# Fitting a nanobody to the RQC P-site tRNA stabilizing factor

This site on the RQC P-site tRNA stabilizing factor, from the Terrabacteria group, mixes small hydrophobic patches with charged side chains and exposed backbone, spread over strands and loops. A binder has to cover the nonpolar surface while offering hydrogen bonds to the polar groups it screens from water.

Target sequence: MRIDKYLKVSRLVKRRTLAKEVCEHGHVIVNGKVVKPGHEVNVGDELELQLPSGVRRVVIEKIAENVPAKAAAELYREV

Starting nanobody (VHH): QVQLVETGGGLVQPGGSLRLSCTASGFEIRDYILNWVRQAPGKGLEWLSSIINLGDTKTYADSVKGRFTISRDNAKNTLYLQMNSLQPDDTAVYFCARRNFAGSISGPGYWGQGTQVTVSS

Co-folded model of the target and the binder:
Amino acid sequence: MRIDKYLKVSRLVKRRTLAKEVCEHGHVIVNGKVVKPGHEVNVGDELELQLPSGVRRVVIEKIAENVPAKAAAELYREV
Amino acid sequence: QVQLVETGGGLVQPGGSLRLSCTASGFEIRDYILNWVRQAPGKGLEWLSSIINLGDTKTYADSVKGRFTISRDNAKNTLYLQMNSLQPDDTAVYFCARRNFAGSISGPGYWGQGTQVTVSS
């Protein structure tokens, strides 16, 4: 799954356009590397997100599509 | 092979300045979170500064904010730490590190061998 889609599906970022924008500005880091919106993520990847709301640090626990909002936080673990 | 090598340490008087270098090989520093960390004699590791976000984002520990400046030269694949207004309690071994998170001193990562900085009269 692309990182920009994962951020939206997980509700870590509310809009797909914002997810793409933060990636393009170098605010999304996967396993210590700055990534582009099309980067493919895996379970166990460590994300640092430098969002307007603050810095988020998460580990990918699950990759799934069509996740309801109340279950979206189960896709990752906060560190 | 990922490698980090620190240079530029030495003896300096209080109030003096030093510039540390960290030369990287096996990866491009422009793409990764890089950190400066120090260890004073008999103490644990202290995070000092990180550079991320294509070099546009720099963060500092309160203990060094305003005195230390992190920077990089992507063409030389080299990270720098400019240290001004040095005091005796800045005496430590200084390391550069590639870490998955900015400000992290635990977990997986790559470290240099360190360079000694001694601030004394």
């Amino acid at each position: 799954m692309r990182i920009d889609k994962y951020l939206k599906v997980s509700r870590l970022v509310k809009r797909r356009t914002l997810a793409k924008e933060v990636c393009e500005h170098g605010h999304v880091i996967v396993n210590g590397k700055v990534v582009k919106p099309g980067h493919e993520v895996n379970v166990g990847d460590e994300l640092e997100l430098q969002l307007p709301s603050g810095v988020r640090r998460v580990v990918i626990e699950k990759i799934a599509e069509n996740v309801p909002a109340k279950a979206a936080a189960e896709l990752y673990r906060e560190v | 092979q990922v490698q980090l090598v620190e240079t530029g340490g030495g003896l300096v008087q209080p109030g003096g300045s030093l510039r540390l270098s960290c030369t990287a090989s096996g990866f491009e520093i422009r793409d990764y979170i890089l950190n400066w960390v120090r260890q004073a004699p008999g103490k644990g590791l202290e995070w000092l500064s990180s550079i991320i976000n294509l070099g546009d984002t720099k963060t500092y520990a309160d203990s060094v904010k305003g005195r230390f400046t992190i920077s990089r030269d992507n063409a030389k694949n080299t990270l720098y730490l400019q240290m001004n207004s040095l005091q005796p309690d800045d005496t430590a071994v200084y390391f550069c590190a590639r870490r998955n998170f900015a400000g992290s001193i635990s977990g997986p990562g790559y470290w240099g061998q360190g360079t000694q900085v001694t601030v004394s009269s």

All structures and binding changes here come from a predictive model, not from experiments. Residues are numbered sequentially along each chain, not by an antibody scheme, and belong to the binder unless marked as the target's.

At the start, D31, Y32 and I33 of CDR1 lie along target I29 and G32 to V34. In CDR2, I52, N53 and L54 meet target Q50, G26 and V34, respectively. N100, F101 and A102 of CDR3 cover target N31, E46 to E48, R57 and V79. Each candidate is made from and compared with the reference, the best design so far.

## 1. I33H and N53Q

With I33H in CDR1 and N53Q in CDR2, the candidate greatly underperforms the starting design in silico. I33 rests against target I29 and shares a backbone hydrogen bond with target G32, while N53 meets target G26. The model cannot place the candidate reliably. A polar ring may suit target I29 poorly, but either replacement could be responsible.

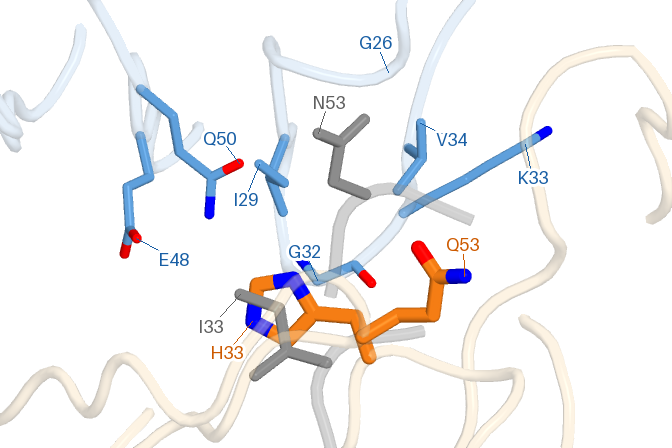
I33H and N53Q near target G26, I29 and G32, with old side chains in gray, new ones in orange and target residues in blue. Each close-up shows one of several predicted models, with close polar atoms joined by dashes; only those that persist from model to model count as bonds in the text.

## 2. Y32N

The CDR1 replacement Y32N is expected to reduce affinity sharply. Y32 lies against target G32 and K33, and with asparagine no dependable binding arrangement emerges. A small amide probably cannot substitute for a ring that can cover glycine backbone and the hydrocarbon stem of a lysine.

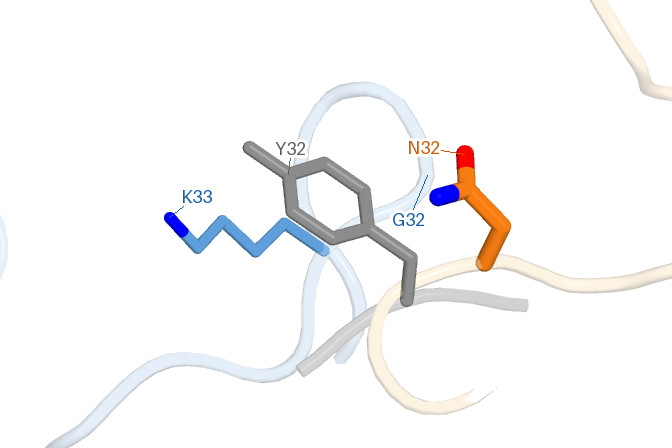
Y32N beside target G32 and K33.

## 3. I33L and A102K

Combining I33L in CDR1 with A102K in CDR3 makes binding far less likely, by the model. In the reference, I33 contacts target I29, and the A102 backbone hydrogen-bonds to target E48 and R57. The candidate's contacts are uncertain. Leucine shifts a branch point, and lysine adds bulk and charge near target R57, so either might disturb the fit.

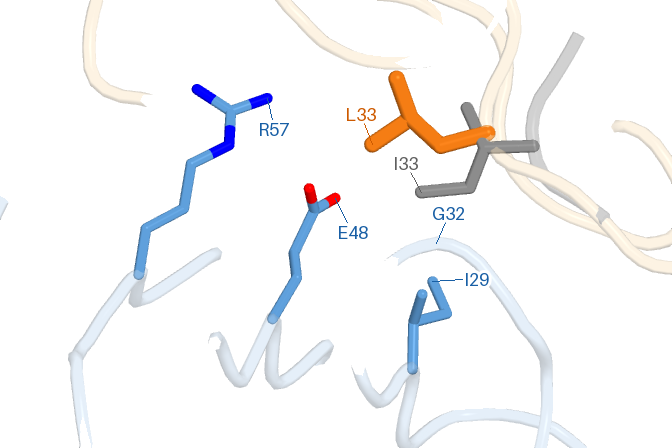
I33L with target I29, G32, E48 and R57.

## 4. Y32W

Y32W in CDR1 outperforms the starting design in silico, and this candidate becomes the reference. Tryptophan contacts the same target residues as tyrosine, G32 and K33. Its broader ring plausibly covers this loop more fully, a reading that also fits the loss with the much smaller asparagine.

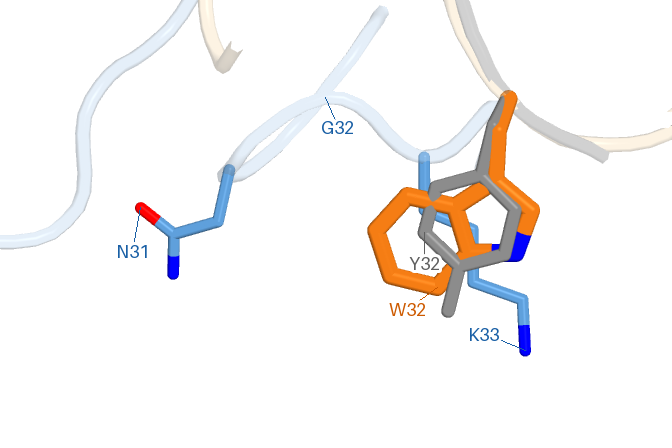
Y32W beside target N31, G32 and K33.

## 5. S104R and P108R

The CDR3 pair S104R and P108R is expected to reduce affinity. Neither original residue has a lasting target contact. R104 gains a hydrogen bond to the backbone of target V79 and lies against the like-charged target R57, while R108 finds no steady partner. The cost might come from added positive charge or from losing proline's restraint on the loop, and the contacts do not settle which.

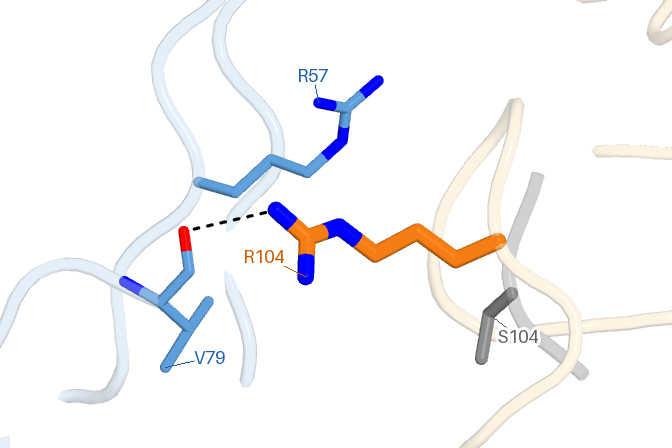
S104R near target R57 and V79.

## 6. I33A and L54P

A candidate carrying I33A in CDR1 and L54P in CDR2 is much less likely to bind, by the model. In the reference, I33 sits against target I29 and G32, whereas L54 only grazes target V34. No trustworthy complex is predicted. Alanine removes most of a packing side chain and proline constrains the backbone, but this pair alone cannot separate the effects.

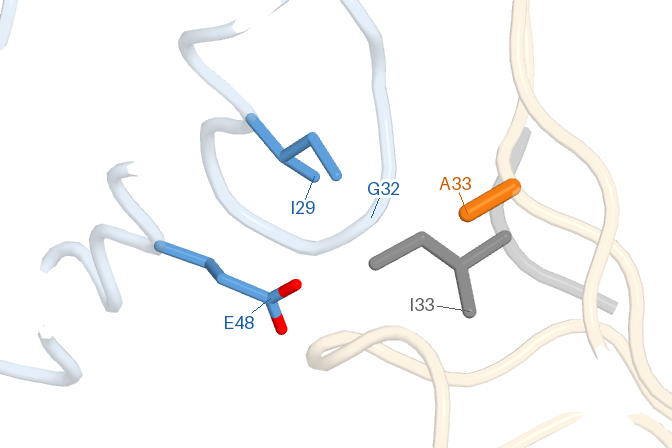
I33A with target I29, G32 and E48.

## 7. N53G and L54P

Together, N53G and L54P in CDR2 are expected to enhance affinity, and both join W32 in the reference. Position 53 gives up target G26 for a faint contact with target V34, and P54 settles against that valine, which leucine only brushed. A flexible glycine beside a rigid proline may help the loop turn toward it. Since P54 is acceptable here, I33A looks the likelier cause of the loss in candidate 6.

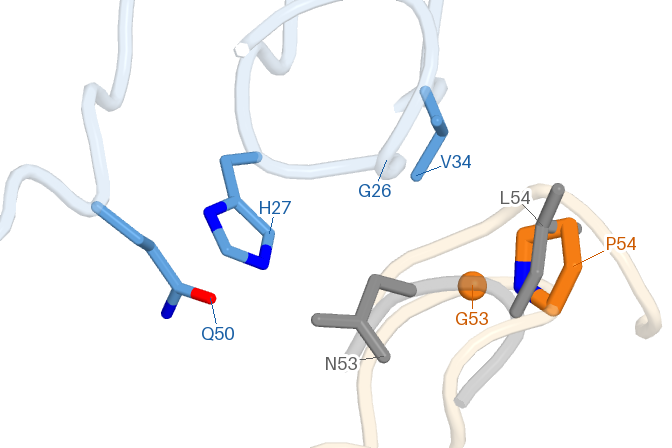
N53G and L54P near target G26, H27, V34 and Q50.

## 8. I33S and P54V

In silico, I33S in CDR1 with P54V in CDR2 underperforms by a wide margin. The original residues cover target I29 and G32 (I33) and target V34 (P54), and the candidate has no convincing placement. Serine offers little nonpolar surface and valine lacks proline's ring, so both patches may suffer.

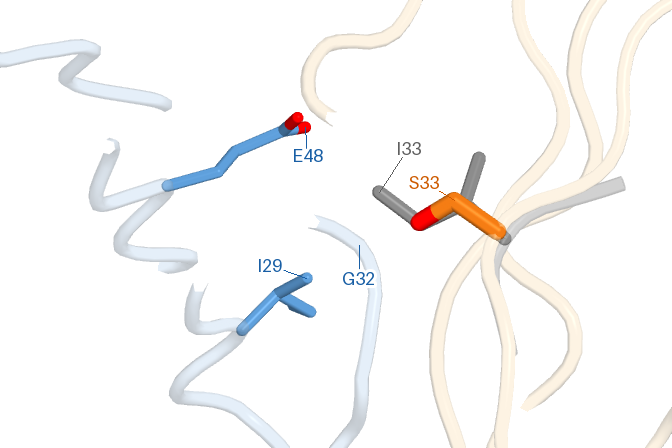
I33S beside target I29, G32 and E48.

## 9. G53N and P54M

The model rates binding as less likely with G53N and P54M in CDR2. The restored N53 skims target G26 and V34, where glycine skimmed only the latter. M54 loses proline's contact with target V34 and gains no steady substitute, suggesting that hydrophobicity helps here only if the loop presents it to the valine.

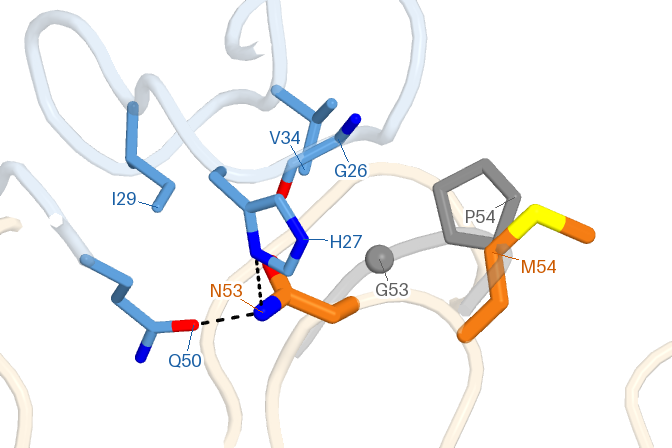
G53N and P54M near target G26, I29 and V34.

## 10. I33E and P108A

Predicted affinity falls steeply with I33E in CDR1 and P108A in CDR3. I33 nestles against target I29 and G32, while P108 has only a marginal contact with target E46. The new contacts cannot be read with confidence. Burying a carboxylate on a nonpolar patch is a plausible cause, though it is not tested alone.

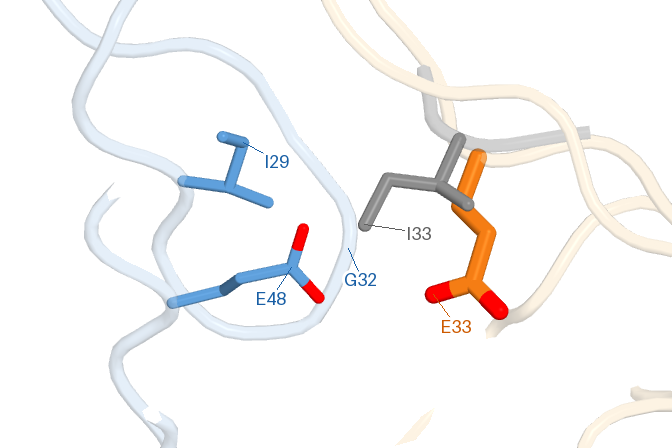
I33E with target I29, G32 and E48.

## 11. I33A and I52V

Shortening two side chains, through I33A in CDR1 and I52V in CDR2, gives a candidate that heavily underperforms in silico. Both isoleucines contact target I29 in the current reference, and without them the model finds no reliable arrangement. Together the replacements probably leave too little hydrocarbon around that target side chain.

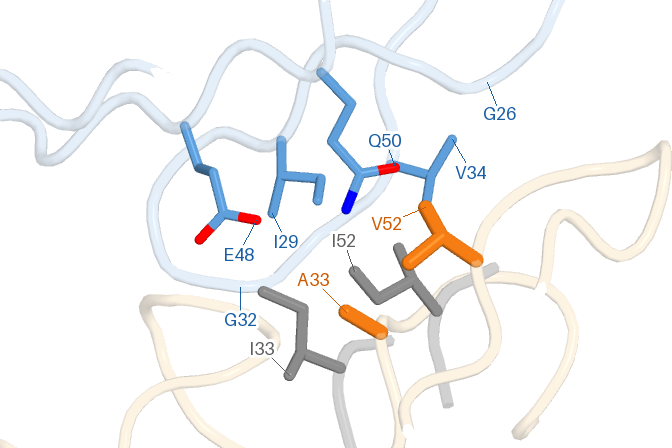
I33A and I52V near target I29, G32 and Q50.

## 12. N100Y

On its own, N100Y in CDR3 makes the nanobody far less likely to bind, by the model. N100 fits against target N31 and E46 and hydrogen-bonds to the glutamate. The tyrosine version cannot be positioned with confidence. Its ring is probably too large for this polar spot, with the hydroxyl too far out to replace the amide's bond.

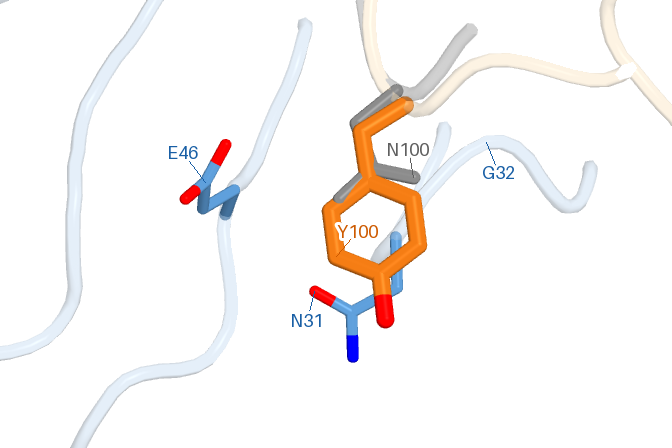
N100Y among target N31, G32 and E46.

## 13. I33L and D56A

Reduced affinity is expected from I33L in CDR1 combined with D56A in CDR2. L33 keeps the contact and backbone hydrogen bond with target G32 but loses target I29. Position 56 has no steady target contact before or after. This suggests that isoleucine's shape matters as well as its hydrophobicity, although an indirect effect of D56A remains possible.

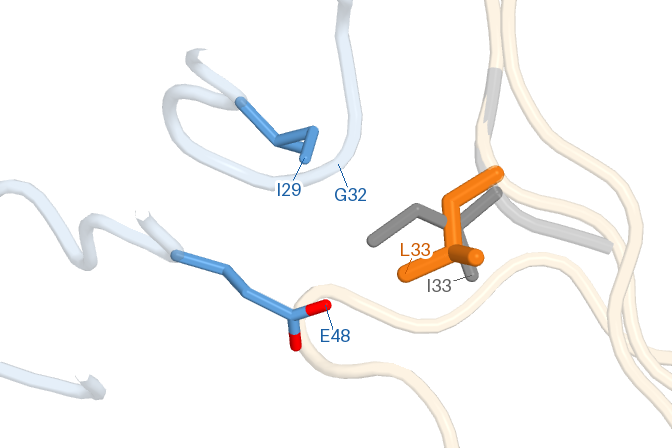
I33L beside target I29, G32 and E48.

## 14. F101R and P108N

The candidate with F101R and P108N, both in CDR3, falls far below the reference in silico. F101 spans target E46, L47, E48, R57 and V79, while P108 just reaches target E46. Although the target's glutamates might attract arginine, no credible complex results. The patch may instead favor a ring lying across the nonpolar parts of those residues.

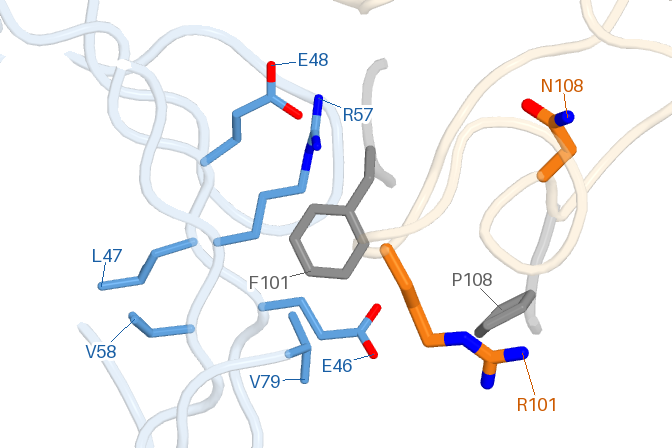
F101R and P108N, laid onto the earlier design's pose, near target E46, E48, R57 and V79.

## 15. P54E and F101H

P54E in CDR2 plus F101H in CDR3 is expected to reduce affinity greatly. These replace the proline on target V34 and the phenyl ring on the patch around target E48, leaving the binding geometry unresolved. Both put more polar groups at packing positions, and either could account for the loss.

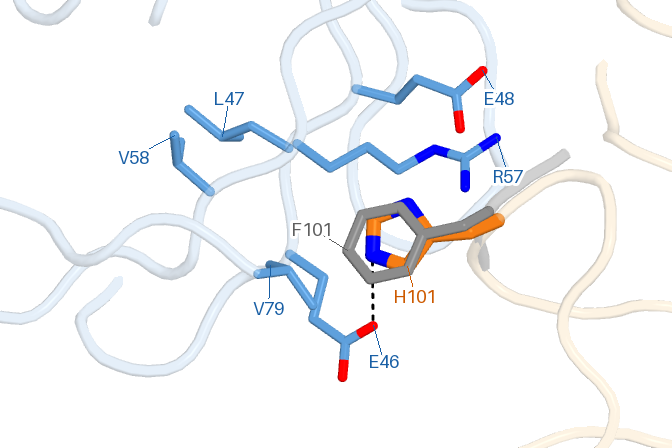
F101H with target E46, L47, E48, R57 and V79.

## 16. I33A and F101W

By the model, binding is much less likely after I33A in CDR1 and F101W in CDR3. I33 normally covers target I29 and G32, and F101 the patch around target E48, but the candidate has no dependable placement. Because other candidates with I33A fare similarly, this says little about whether tryptophan fits at 101.

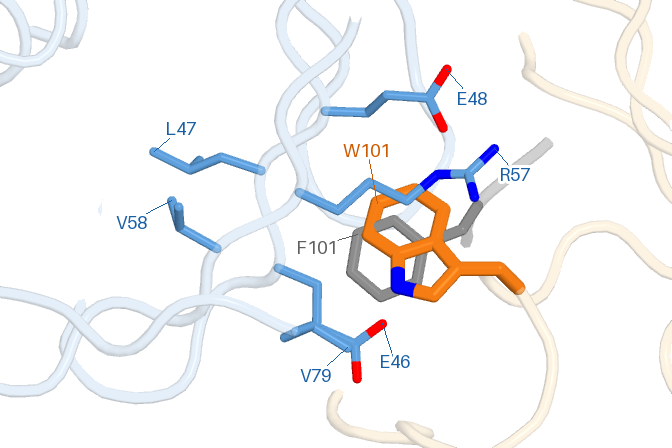
F101W near target E46, E48, R57 and V79.

## 17. I52L and F101V

Pairing I52L in CDR2 with F101V in CDR3 underperforms severely in silico. I52 contacts target I29 and F101 reaches from target E46 to V79, whereas the new residues' contacts are uncertain. Valine is probably too short to span the phenylalanine's patch, and leucine's different branching may add to the cost.

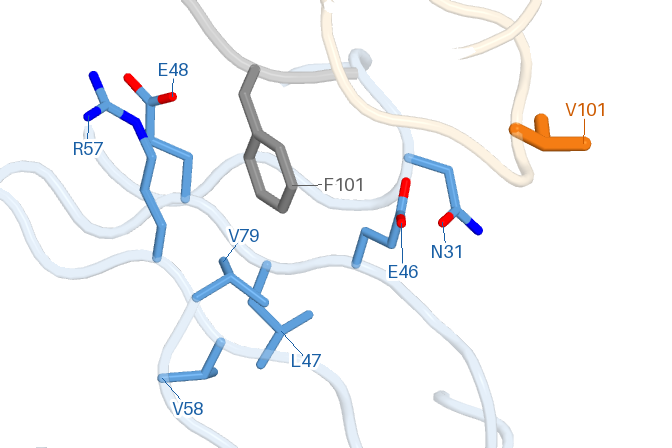
F101V, laid onto the earlier design's pose, with target E46, E48, R57 and V79.

## 18. R99L and S104R

The CDR3 pair R99L and S104R is expected to enhance affinity, and both enter the reference. L99 grazes target G32, just as R99 did. Where S104 had no steady contact, R104 hydrogen-bonds to the backbone of target V79, despite the like charge of nearby target R57.

That bond also appears in candidate 5, so it does not decide the outcome alone. This candidate keeps P108 and relocates a positive charge without raising the total, either of which may explain the difference.

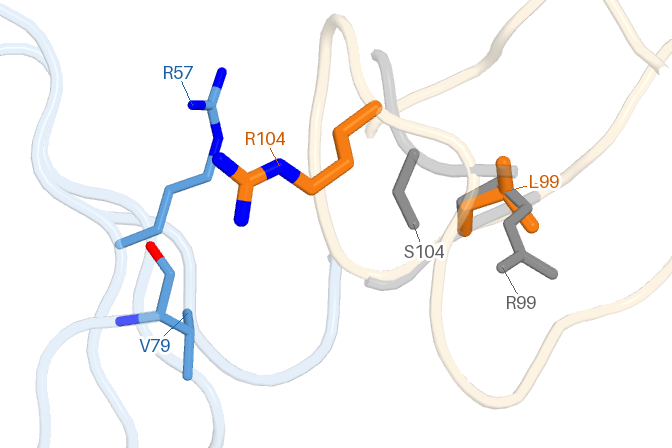
R99L and S104R, shown with target R57 and V79.

## 19. P54M

The single CDR2 replacement P54M underperforms in silico, so proline stays. P54 rests on target V34, whereas methionine leaves it and makes only a glancing contact with target G26. With G53 unchanged, the loss belongs to position 54, supporting the idea that proline's compact ring holds the loop against the valine.

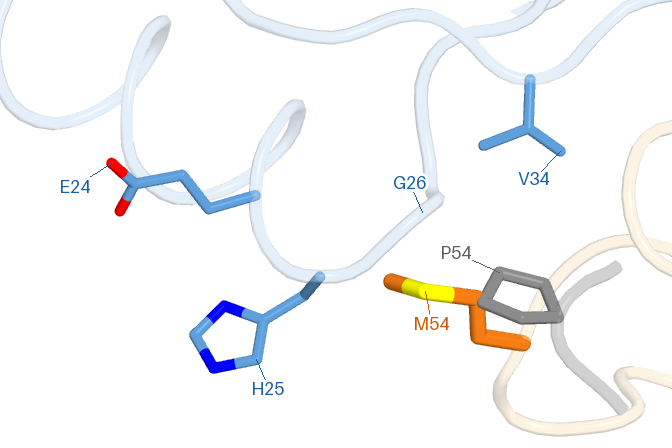
P54M near target E24, H25, G26 and V34.

## The final design and what the target favors

The best design is candidate 18, which carries Y32W, N53G, L54P, R99L and S104R. It far outperforms the starting nanobody in silico, and its interface is predicted with confidence.

Final sequence: QVQLVETGGGLVQPGGSLRLSCTASGFEIRDWILNWVRQAPGKGLEWLSSIIGPGDTKTYADSVKGRFTISRDNAKNTLYLQMNSLQPDDTAVYFCARLNFAGRISGPGYWGQGTQVTVSS

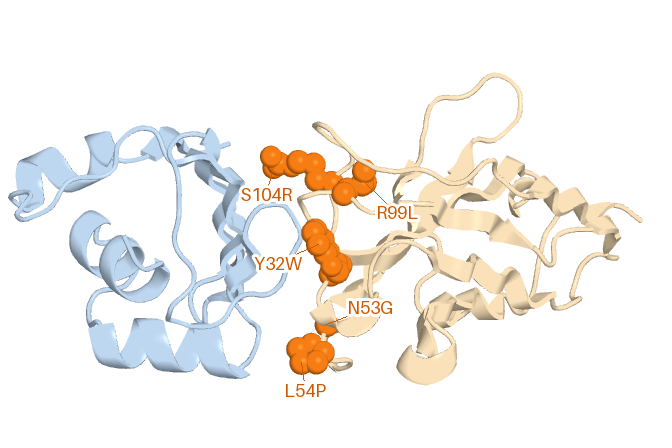
The whole final complex, with the target in pale blue, the binder in pale orange and side chains that differ from the start as orange spheres.

In CDR1, the predictions favor a broad aromatic at 32 over target G32 and K33, with tryptophan ahead of tyrosine, and isoleucine at 33 against target I29. Every candidate that alters I33 does worse, though each carries a second replacement. Backbone hydrogen bonds from D31 to target V34 and from I33 to target G32 persist from start to finish. In CDR2, the favored arrangement keeps I52 on target I29 and pairs G53 with P54 on target V34.

In CDR3, the model favors a small amide at 100 bonded to target E46, phenylalanine at 101 across target E46, E48, R57 and V79, and alanine at 102 with its backbone bonded to target E48 and R57. The evidence for 101 and 102 comes only from paired replacements. R104 reaches the backbone of target V79, with a gain seen only alongside L99.

The predictions argue against a small polar residue at 32, methionine at 54 and a bulky ring at 100. More tentatively, they disfavor shrinking I33 or F101, making either more polar, and adding arginines at both 104 and 108.